The target is the [ribosomal protein bS18]-alanine N-acetyltransferase from Burkholderiales: MDLTLITPHYGRLGFADVDSILTIEERVYAHPWTRGNFTDSFSSGYEAFGFRGAEQDLFAYFVVMHILDELHLLNFAVDLPYQGQGYAKLLMDKLFTYAQEHASASILLEVRRSNVRAISVYEGAGFAAIGVRKGYYPAHDNQREDAIVMRRIC

The starting design is a 67-residue minibinder: MKKLTLSQQQQIQKLTRMSKEEAKRYIRNNPDFSEELKAELIEAAEDPLDVIAVMLKNQGIMPQADI

Modelled complex:
């Protein structure tokens, strides 16, 4: 187990990165965004950033939308082989710096109610639960799952 | 798939800056919104977070931040 992180290459992502993004998205989410969701996001002016390794392989990313003085985290992913090694925290630090550079008052996100680990990680990073969207996410067997809405004051 | 135009998205985002009554008036009088979209936005107008959720739904985007 490697407890020492290497410094990944951080950078902006765009239309040229959609194939790499989808490869990760389809591995890590049971209900991944589609290609159209990513291309529509870029066309709508939403921004994406991510981490690449030494071989320039993308392995983590986030997508954000500006809502006046708030920043909405629309997607956040770390590829399966890189999970559990602290890269999510490093990428969240980049998100926080981005928010600060753009004078965002807060960051908003939605996360599955059942994802207790993610909620705990976000709480440790300064997010607090502020609401629930009932039945927001699809789940197994045609069931629905609530989303927890979380906010971090910047 | 019927998606919001960029103009509609920008108009919906501006609702989050308005008072509830201003937002409802803007929605009711907006020729660019279908009657179905107007109804969804009017219902959501009490909370800016709900307004954005309606916008994203009509874009076909479901935010997700599982780690």
């Amino acid at each position: 187990m490697d407890l020492t992180l290497i410094t990944p290459h951080y950078g902006r992502l765009g239309f040229a990165d959609v194939d790499s993004i989808l490869t990760i998205e389809e591995r890590v989410y049971a209900h991944p965004w589609t290609r159209g969701n990513f291309t529509d996001s870029f066309s709508s002016g939403y921004e994406a950033f991510g981490f690449r390794g030494a071989e320039q392989d993308l392995f983590a990313y986030f997508v954000v939308m500006h809502i006046l003085d708030e920043l909405h985290l629309l997607n956040f992913a770390v590829d399966l082989p890189y999970q559990g090694q602290g890269y999510a925290k490093l990428l969240m630090d980049k998100l926080f710096t981005y928010a600060q550079e753009h004078a965002s008052a807060s960051i908003l996100l939605e996360v599955r109610r059942s994802n207790v680990r993610a909620i705990s990680v976000y709480e440790g990073a300064g997010f607090a639960a502020i609401g629930v969207r009932k039945g927001y996410y699809p789940a197994h067997d045609n069931q629905r799952e609530d989303a927890i809405v979380m906010r971090r004051i910047c | 798939m019927k998606k919001l135009t960029l103009s509609q998205q920008q108009q919906i985002q501006k609702l989050t800056r308005m008072s509830k009554e201003e937002a409802k008036r803007y929605i009711r009088n907006n020729p660019d919104f279908s009657e179905e979209l107007k109804a969804e936005l009017i219902e959501a107008a009490e909370d800016p977070l709900d307004v954005i959720a309606v916008m994203l739904k009509n874009q076909g985007i479901m935010p997700q931040a599982d780690i």

The binder's first helix lies near target S44 and L68, and its fourth rests against target Y46, M65, I67, L108 and R133. Its C-terminal tail runs past target W33, Y136, Y137 and Y29, pairs with the strand carrying L74 and F76, and ends beside A118, V121 and Y122. All structures and binding effects here are computed, not measured. Each candidate is built on the best design so far, the reference, and compared with it.

The first candidate combines Q8K and R17F in helix 1, where Q8 has no steady target contact and R17 leans on target L68. Predicted binding is improved, and this becomes the reference. K8 now touches target S44 and F17 keeps the L68 contact. A phenyl ring plausibly suits a leucine better than a charged group does, but neither substitution is tested alone.

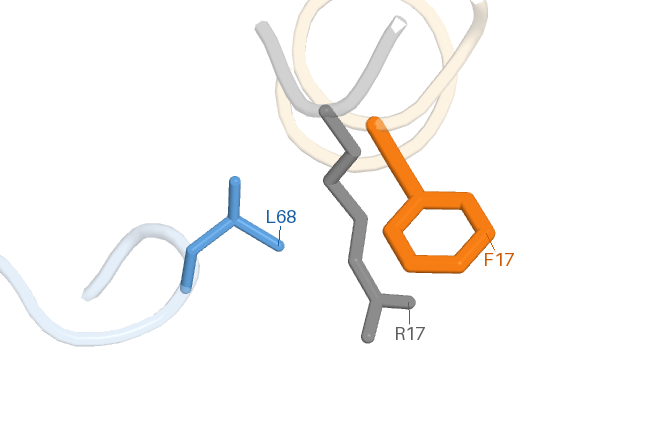
R17F beside target L68, with the old side chain in gray, the new one in orange and the target residue in blue. Each close-up shows one of several predicted models, with close polar atoms joined by dashes; the text goes by what most predictions agree on, which may be fewer bonds.

L49D replaces a helix 4 leucine that rests on target L108 and makes a backbone hydrogen bond to target R133. It scores below the reference. The backbone bond survives, but the L108 contact goes and the carboxylate sits near target E70, so lost hydrophobic packing and charge repulsion probably both contribute.

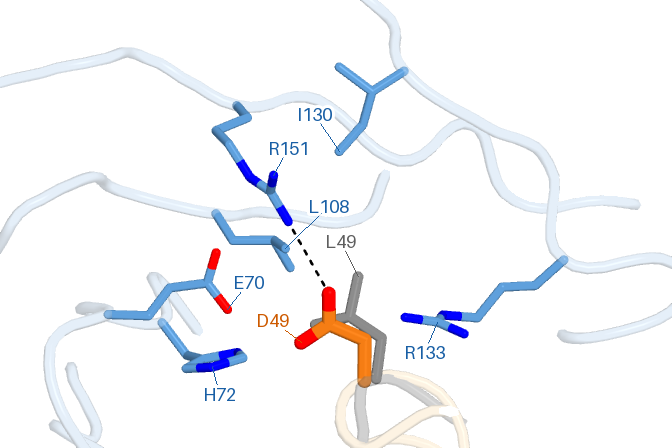
L49D with target E70, L108, R133 and R151.

Next come Q59M and A65Q. Q59, in helix 4, hydrogen-bonds to target S44 and Y46, while A65, in the tail, touches target Y122 and bonds to Y29 through its backbone. The predicted loss is large. M59 still meets Y46 but makes neither hydrogen bond, and Q65 reaches target E110, V111 and N115. Either the missing polar bonds or the extra bulk in the tail could be responsible.

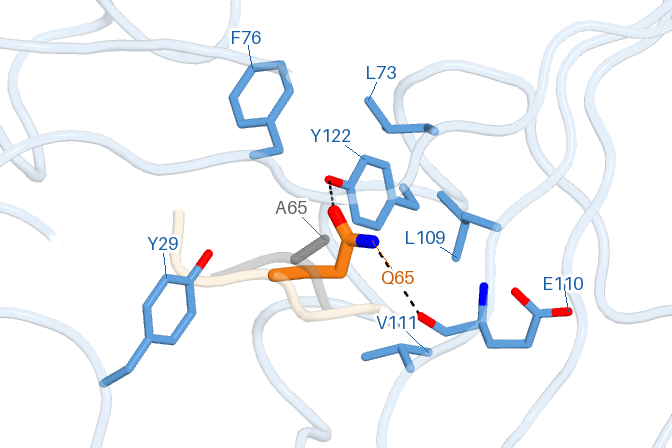
A65Q with target Y29, E110, V111 and Y122.

S7Y and G60K change a loop serine that only grazes target S44 and the glycine just after helix 4, whose backbone bonds to target N37. Predicted binding is sharply reduced. The binder can no longer be placed reliably, so there are no new contacts to interpret. Glycine may permit a turn that leads the tail into its site, although the tyrosine could also be at fault.

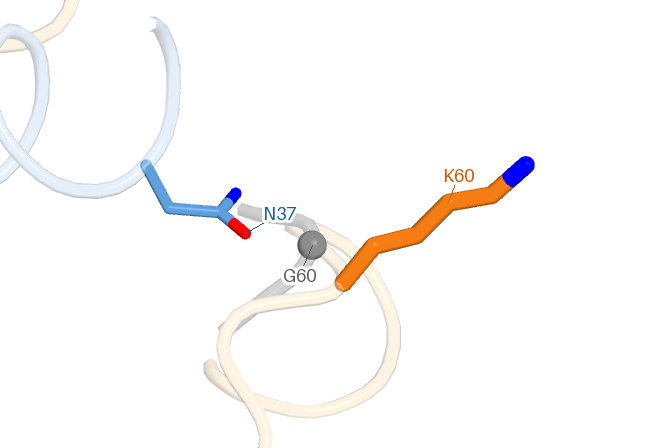
G60K beside target N37.

I67D alters the binder's terminal residue, which nestles among target F76, A88, V121 and Y122. This is computed to be strongly unfavorable. The aspartate makes only glancing contacts, probably because a charged side chain gains little in a hydrophobic pocket to repay shedding its water.

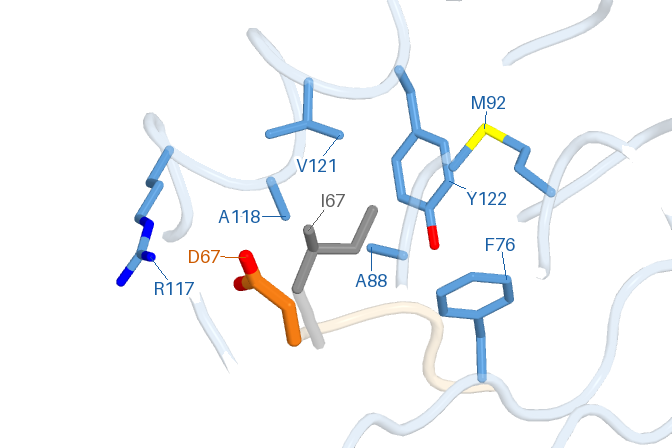
Binder I67D with target F76, A88, V121 and Y122.

K8H is paired with Q64F. K8 touches target S44, and Q64 lies against target Y29 and W33, hydrogen-bonds to E25 and pairs its backbone with L74 and F76. The candidate scores far below the reference. H8 hardly reaches the target, while F64 contacts Y29 and Y137 but loses the bonds to E25 and F76. That suggests the site needs glutamine's polar tip despite its aromatic walls, though the two effects cannot be separated.

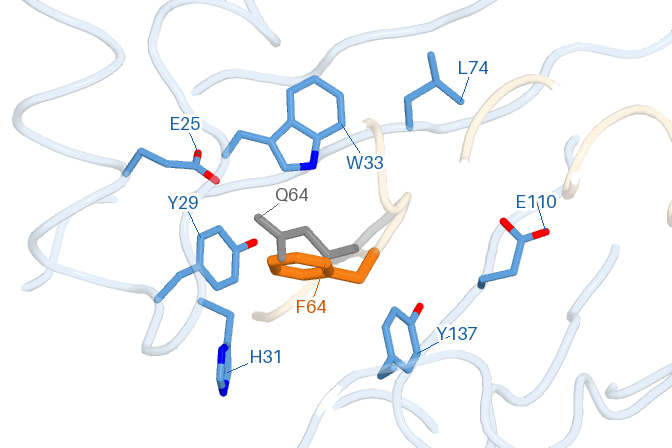
Q64F with target E25, Y29, W33, L74 and Y137.

T16V changes a helix 1 threonine that sits against target I67. The predicted effect is positive, and V16 joins the reference. The valine touches both I67 and L68 of the target, and binder Q13 shifts its hydrogen bond from the backbone of target H66 to that of L68. Exchanging a hydroxyl for a methyl likely matches this nonpolar patch while preserving the side chain's shape.

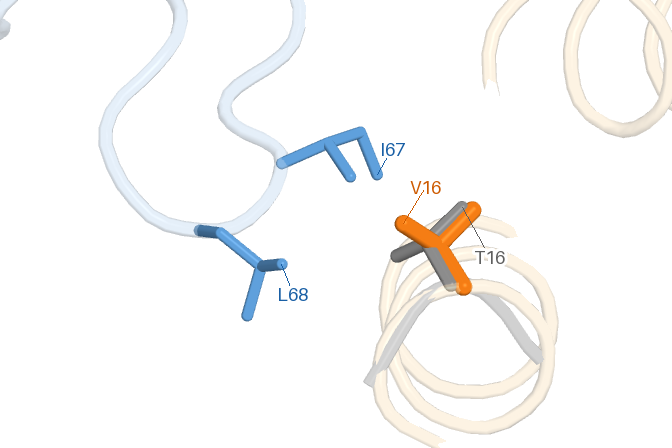
T16V with target I67 and L68.

L49I rearranges the leucine that contacts target L108 and R133. The result is a large predicted loss. I49 keeps both contacts, so they do not explain it. Branching closer to the backbone may nudge the helix, and some distant hydrogen bonds from helix 1 do disappear, but the link is uncertain.

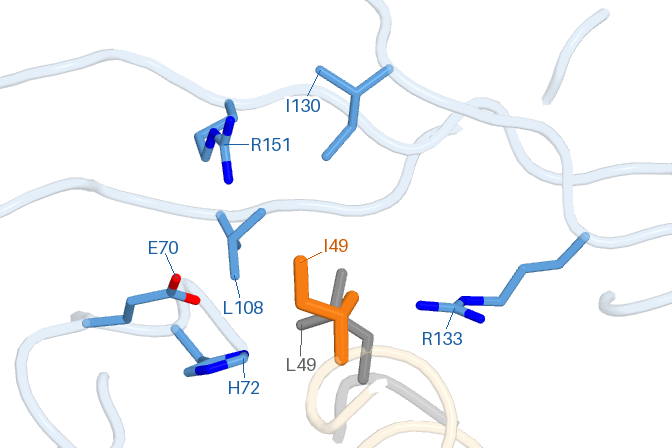
L49I with target E70, H72, L108 and R133.

Q9R arrives with M62I. Q9 touches target Y46 and M65 and bonds to the backbones of S44 and H66; M62, in the tail, lies against target Y136 and Y137 with a backbone bond to W33. There is a predicted gain, and both are carried forward. R9 retains the hydrogen bonds and stretches along target G45, Y46 and H66, while I62 keeps methionine's partners. The long arginine may fit that surface better, or the less flexible isoleucine may steady the tail.

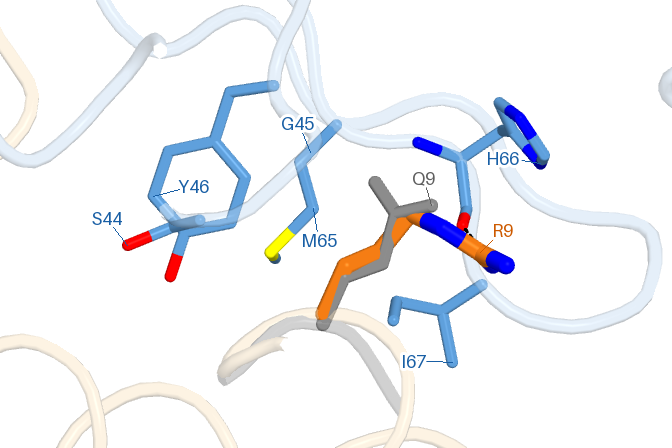
Q9R with target S44, G45, Y46, M65 and H66.

R9Y and A65I replace that arginine, lying along target G45, Y46 and H66, and the tail alanine, which now touches target L109 and Y122 and pairs its backbone with E110. Predicted binding is greatly reduced. Y9 loses the backbone bond to target S44, and I65 meets target L73 and F76 without the E110 pairing. A larger residue at 65 may displace the tail, but position 9 could contribute too.

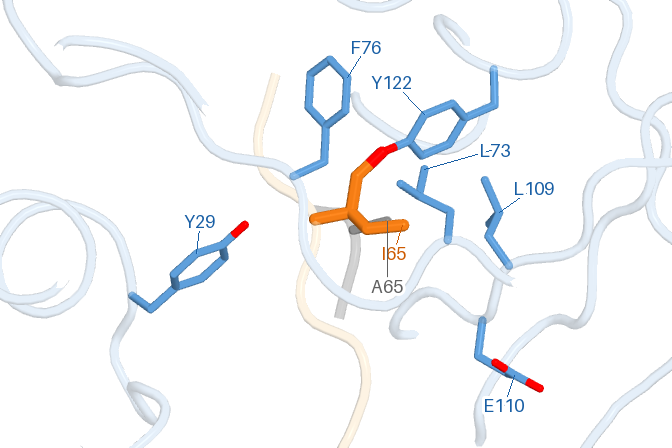
A65I with target L73, F76, L109, E110 and Y122.

Another candidate carries V16K and D66N. V16 covers target I67 and L68, while D66 forms a salt bridge with target R112 and a hydrogen bond with N115. The predicted effect is strongly negative. K16 gains a salt bridge to target E70, but N66 leaves R112 and N115 for target V28, F76 and V78. Removing the charge plausibly releases an anchor for the tail, though lysine on a nonpolar patch may also carry a cost.

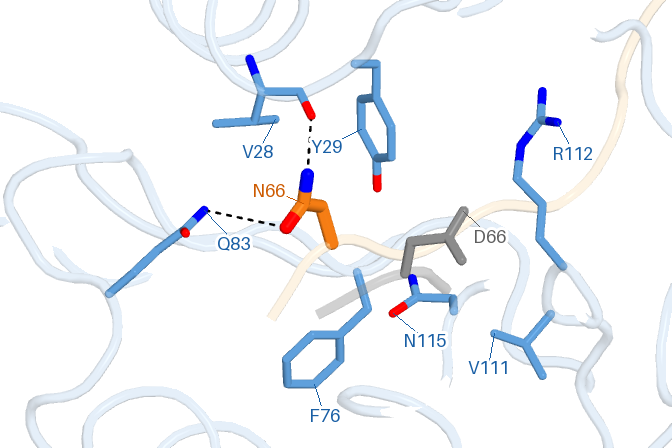
D66N with target V28, Y29, R112 and N115.

A53M and A65T enlarge two alanines: A53 in helix 4 just brushes target R133, and A65 sits by target L109, E110 and Y122. Together they are computed to be highly unfavorable. M53 spreads across target E110, R133, Y136 and V149, while binder L49 loses target L108. T65 still bonds to E110, but no longer backbone to backbone. Crowding at either position could outweigh the added contacts.

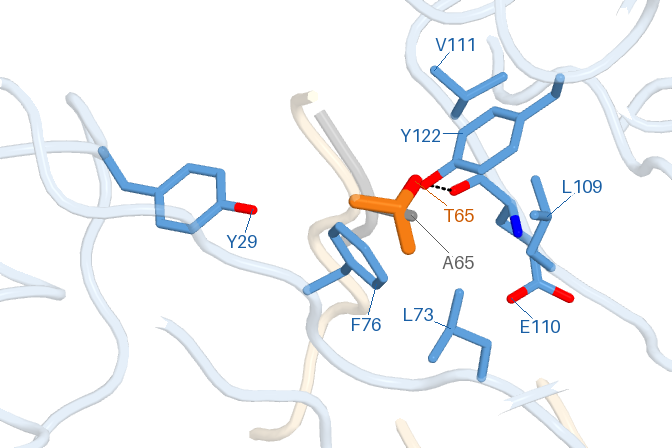
A65T with target L73, L109, E110 and Y122.

I62P puts proline where isoleucine meets target Y136 and Y137 and bonds to W33. It scores far below the reference. Those contacts all persist and offer no explanation, although binder residues 7 to 9 lose contacts with target S44. Proline's constrained backbone may alter how the rest of the binder sits relative to the tail.

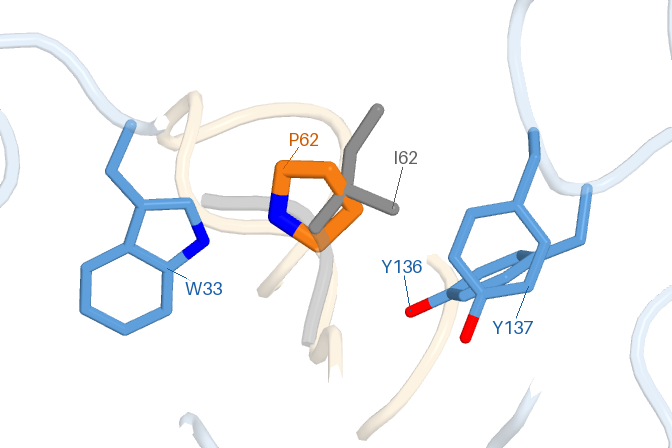
I62P with target W33, Y136 and Y137.

L49D returns alongside I67L. L49 rests on target L108, and binder I67 lies among target F76, A118, V121 and Y122. Predicted binding is reduced. L67 keeps the same pocket, and D49 this time holds L108 and finds a salt bridge to target R151, yet remains near E70. Repulsion there would fit both L49D results, leaving the effect of I67L unresolved.

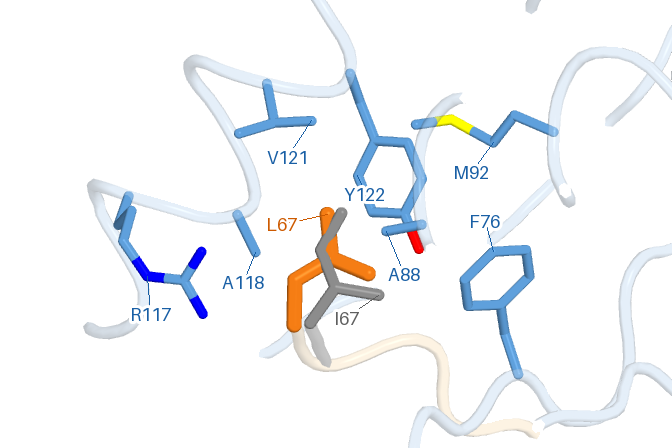
Binder I67L with target F76, R117, A118, V121 and Y122.

Q13R is combined with A65M. Q13 touches target I67 and L68 and bonds to the L68 backbone, while A65 pairs with target E110. A large predicted loss follows. R13 retains only target I67, and M65 reaches target L73, L74, N75 and V111 but gives up its backbone bonds to E110 and Y122. Lost hydrogen bonding at either site may matter more than the added packing.

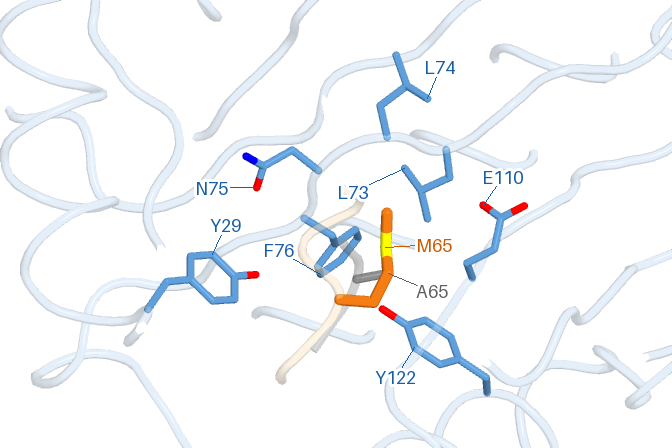
A65M with target L73, L74, N75, E110 and Y122.

A65L changes only the alanine beside target L109, E110 and Y122. The predicted effect is negative. Leucine adds contacts with target L73, N75 and F76, but the E110 backbone pairing goes, binder Q64 loses its bond to target E25, and D66 loses part of its hold on target R112. Bulk here seems to disturb the neighboring tail, which is consistent with every other candidate that enlarges this residue.

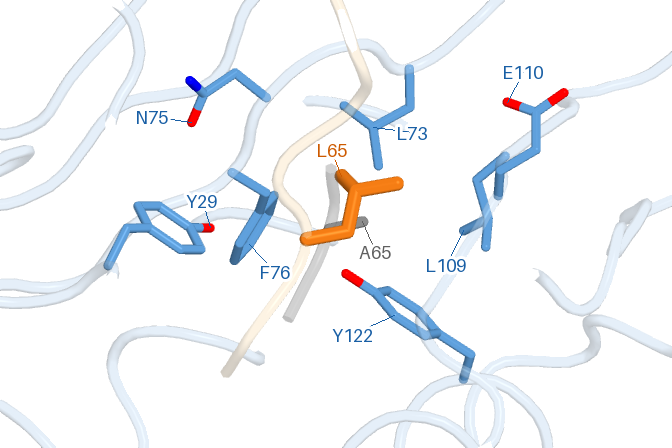
A65L with target L73, N75, F76, L109, E110 and Y122.

R9E reverses the charge of the residue that lies along target G45, Y46 and H66 and bonds to the S44 and H66 backbones. It is computed to be very unfavorable. E9 scarcely reaches Y46, and binder S7, K8 and I12 lose contacts too. A shorter side chain that cannot donate a hydrogen bond to a backbone carbonyl probably leaves helix 1 less well seated.

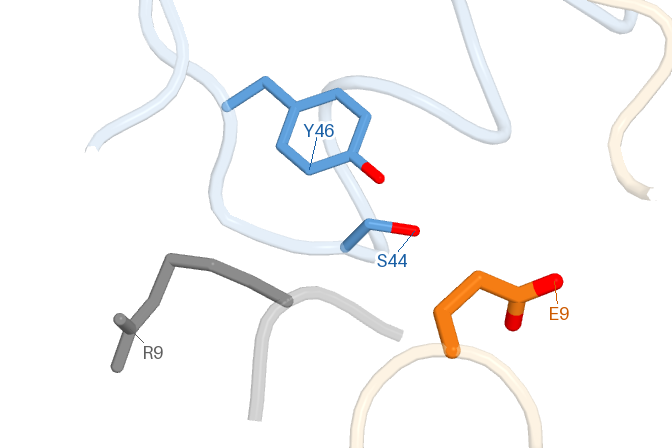
R9E with target S44 and Y46, the old binder superimposed on the new pose.

The best design is the reference carrying Q8K, Q9R, T16V, R17F and M62I. Its predicted binding is greatly improved over the start, and its interface is modelled with confidence. Its sequence is: MKKLTLSKRQQIQKLVFMSKEEAKRYIRNNPDFSEELKAELIEAAEDPLDVIAVMLKNQGIIPQADI

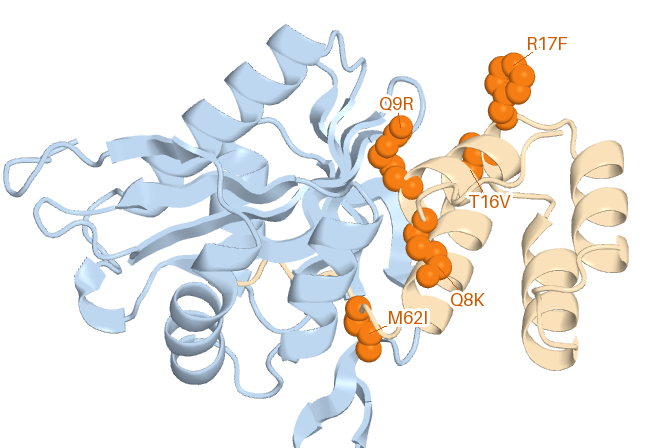
The whole final complex, with the target in pale blue, the binder in pale orange and side chains that differ from the start as orange spheres.

Taken together, the predictions favor an extended binder tail that keeps its backbone bonds to the target's strands. They prefer isoleucine to proline at 62, against target Y136 and Y137, a small alanine at 65, and a hydrophobic residue at 67 for the pocket formed by target F76, A118, V121 and Y122. They also support keeping glycine at 60, glutamine at 64 for target E25 and aspartate at 66 for target R112, although that evidence comes from paired substitutions.

On helix 1, the predictions favor nonpolar side chains facing target I67 and L68, most clearly valine at 16, and a long hydrogen-bond donor such as arginine at 9. On helix 4 they favor leucine at 49, over even isoleucine, and more tentatively glutamine at 59 for target S44 and Y46. They argue against acidic residues at binder positions 9, 49 and 67, and against added bulk at 65, where extra contacts come at the expense of backbone hydrogen bonds.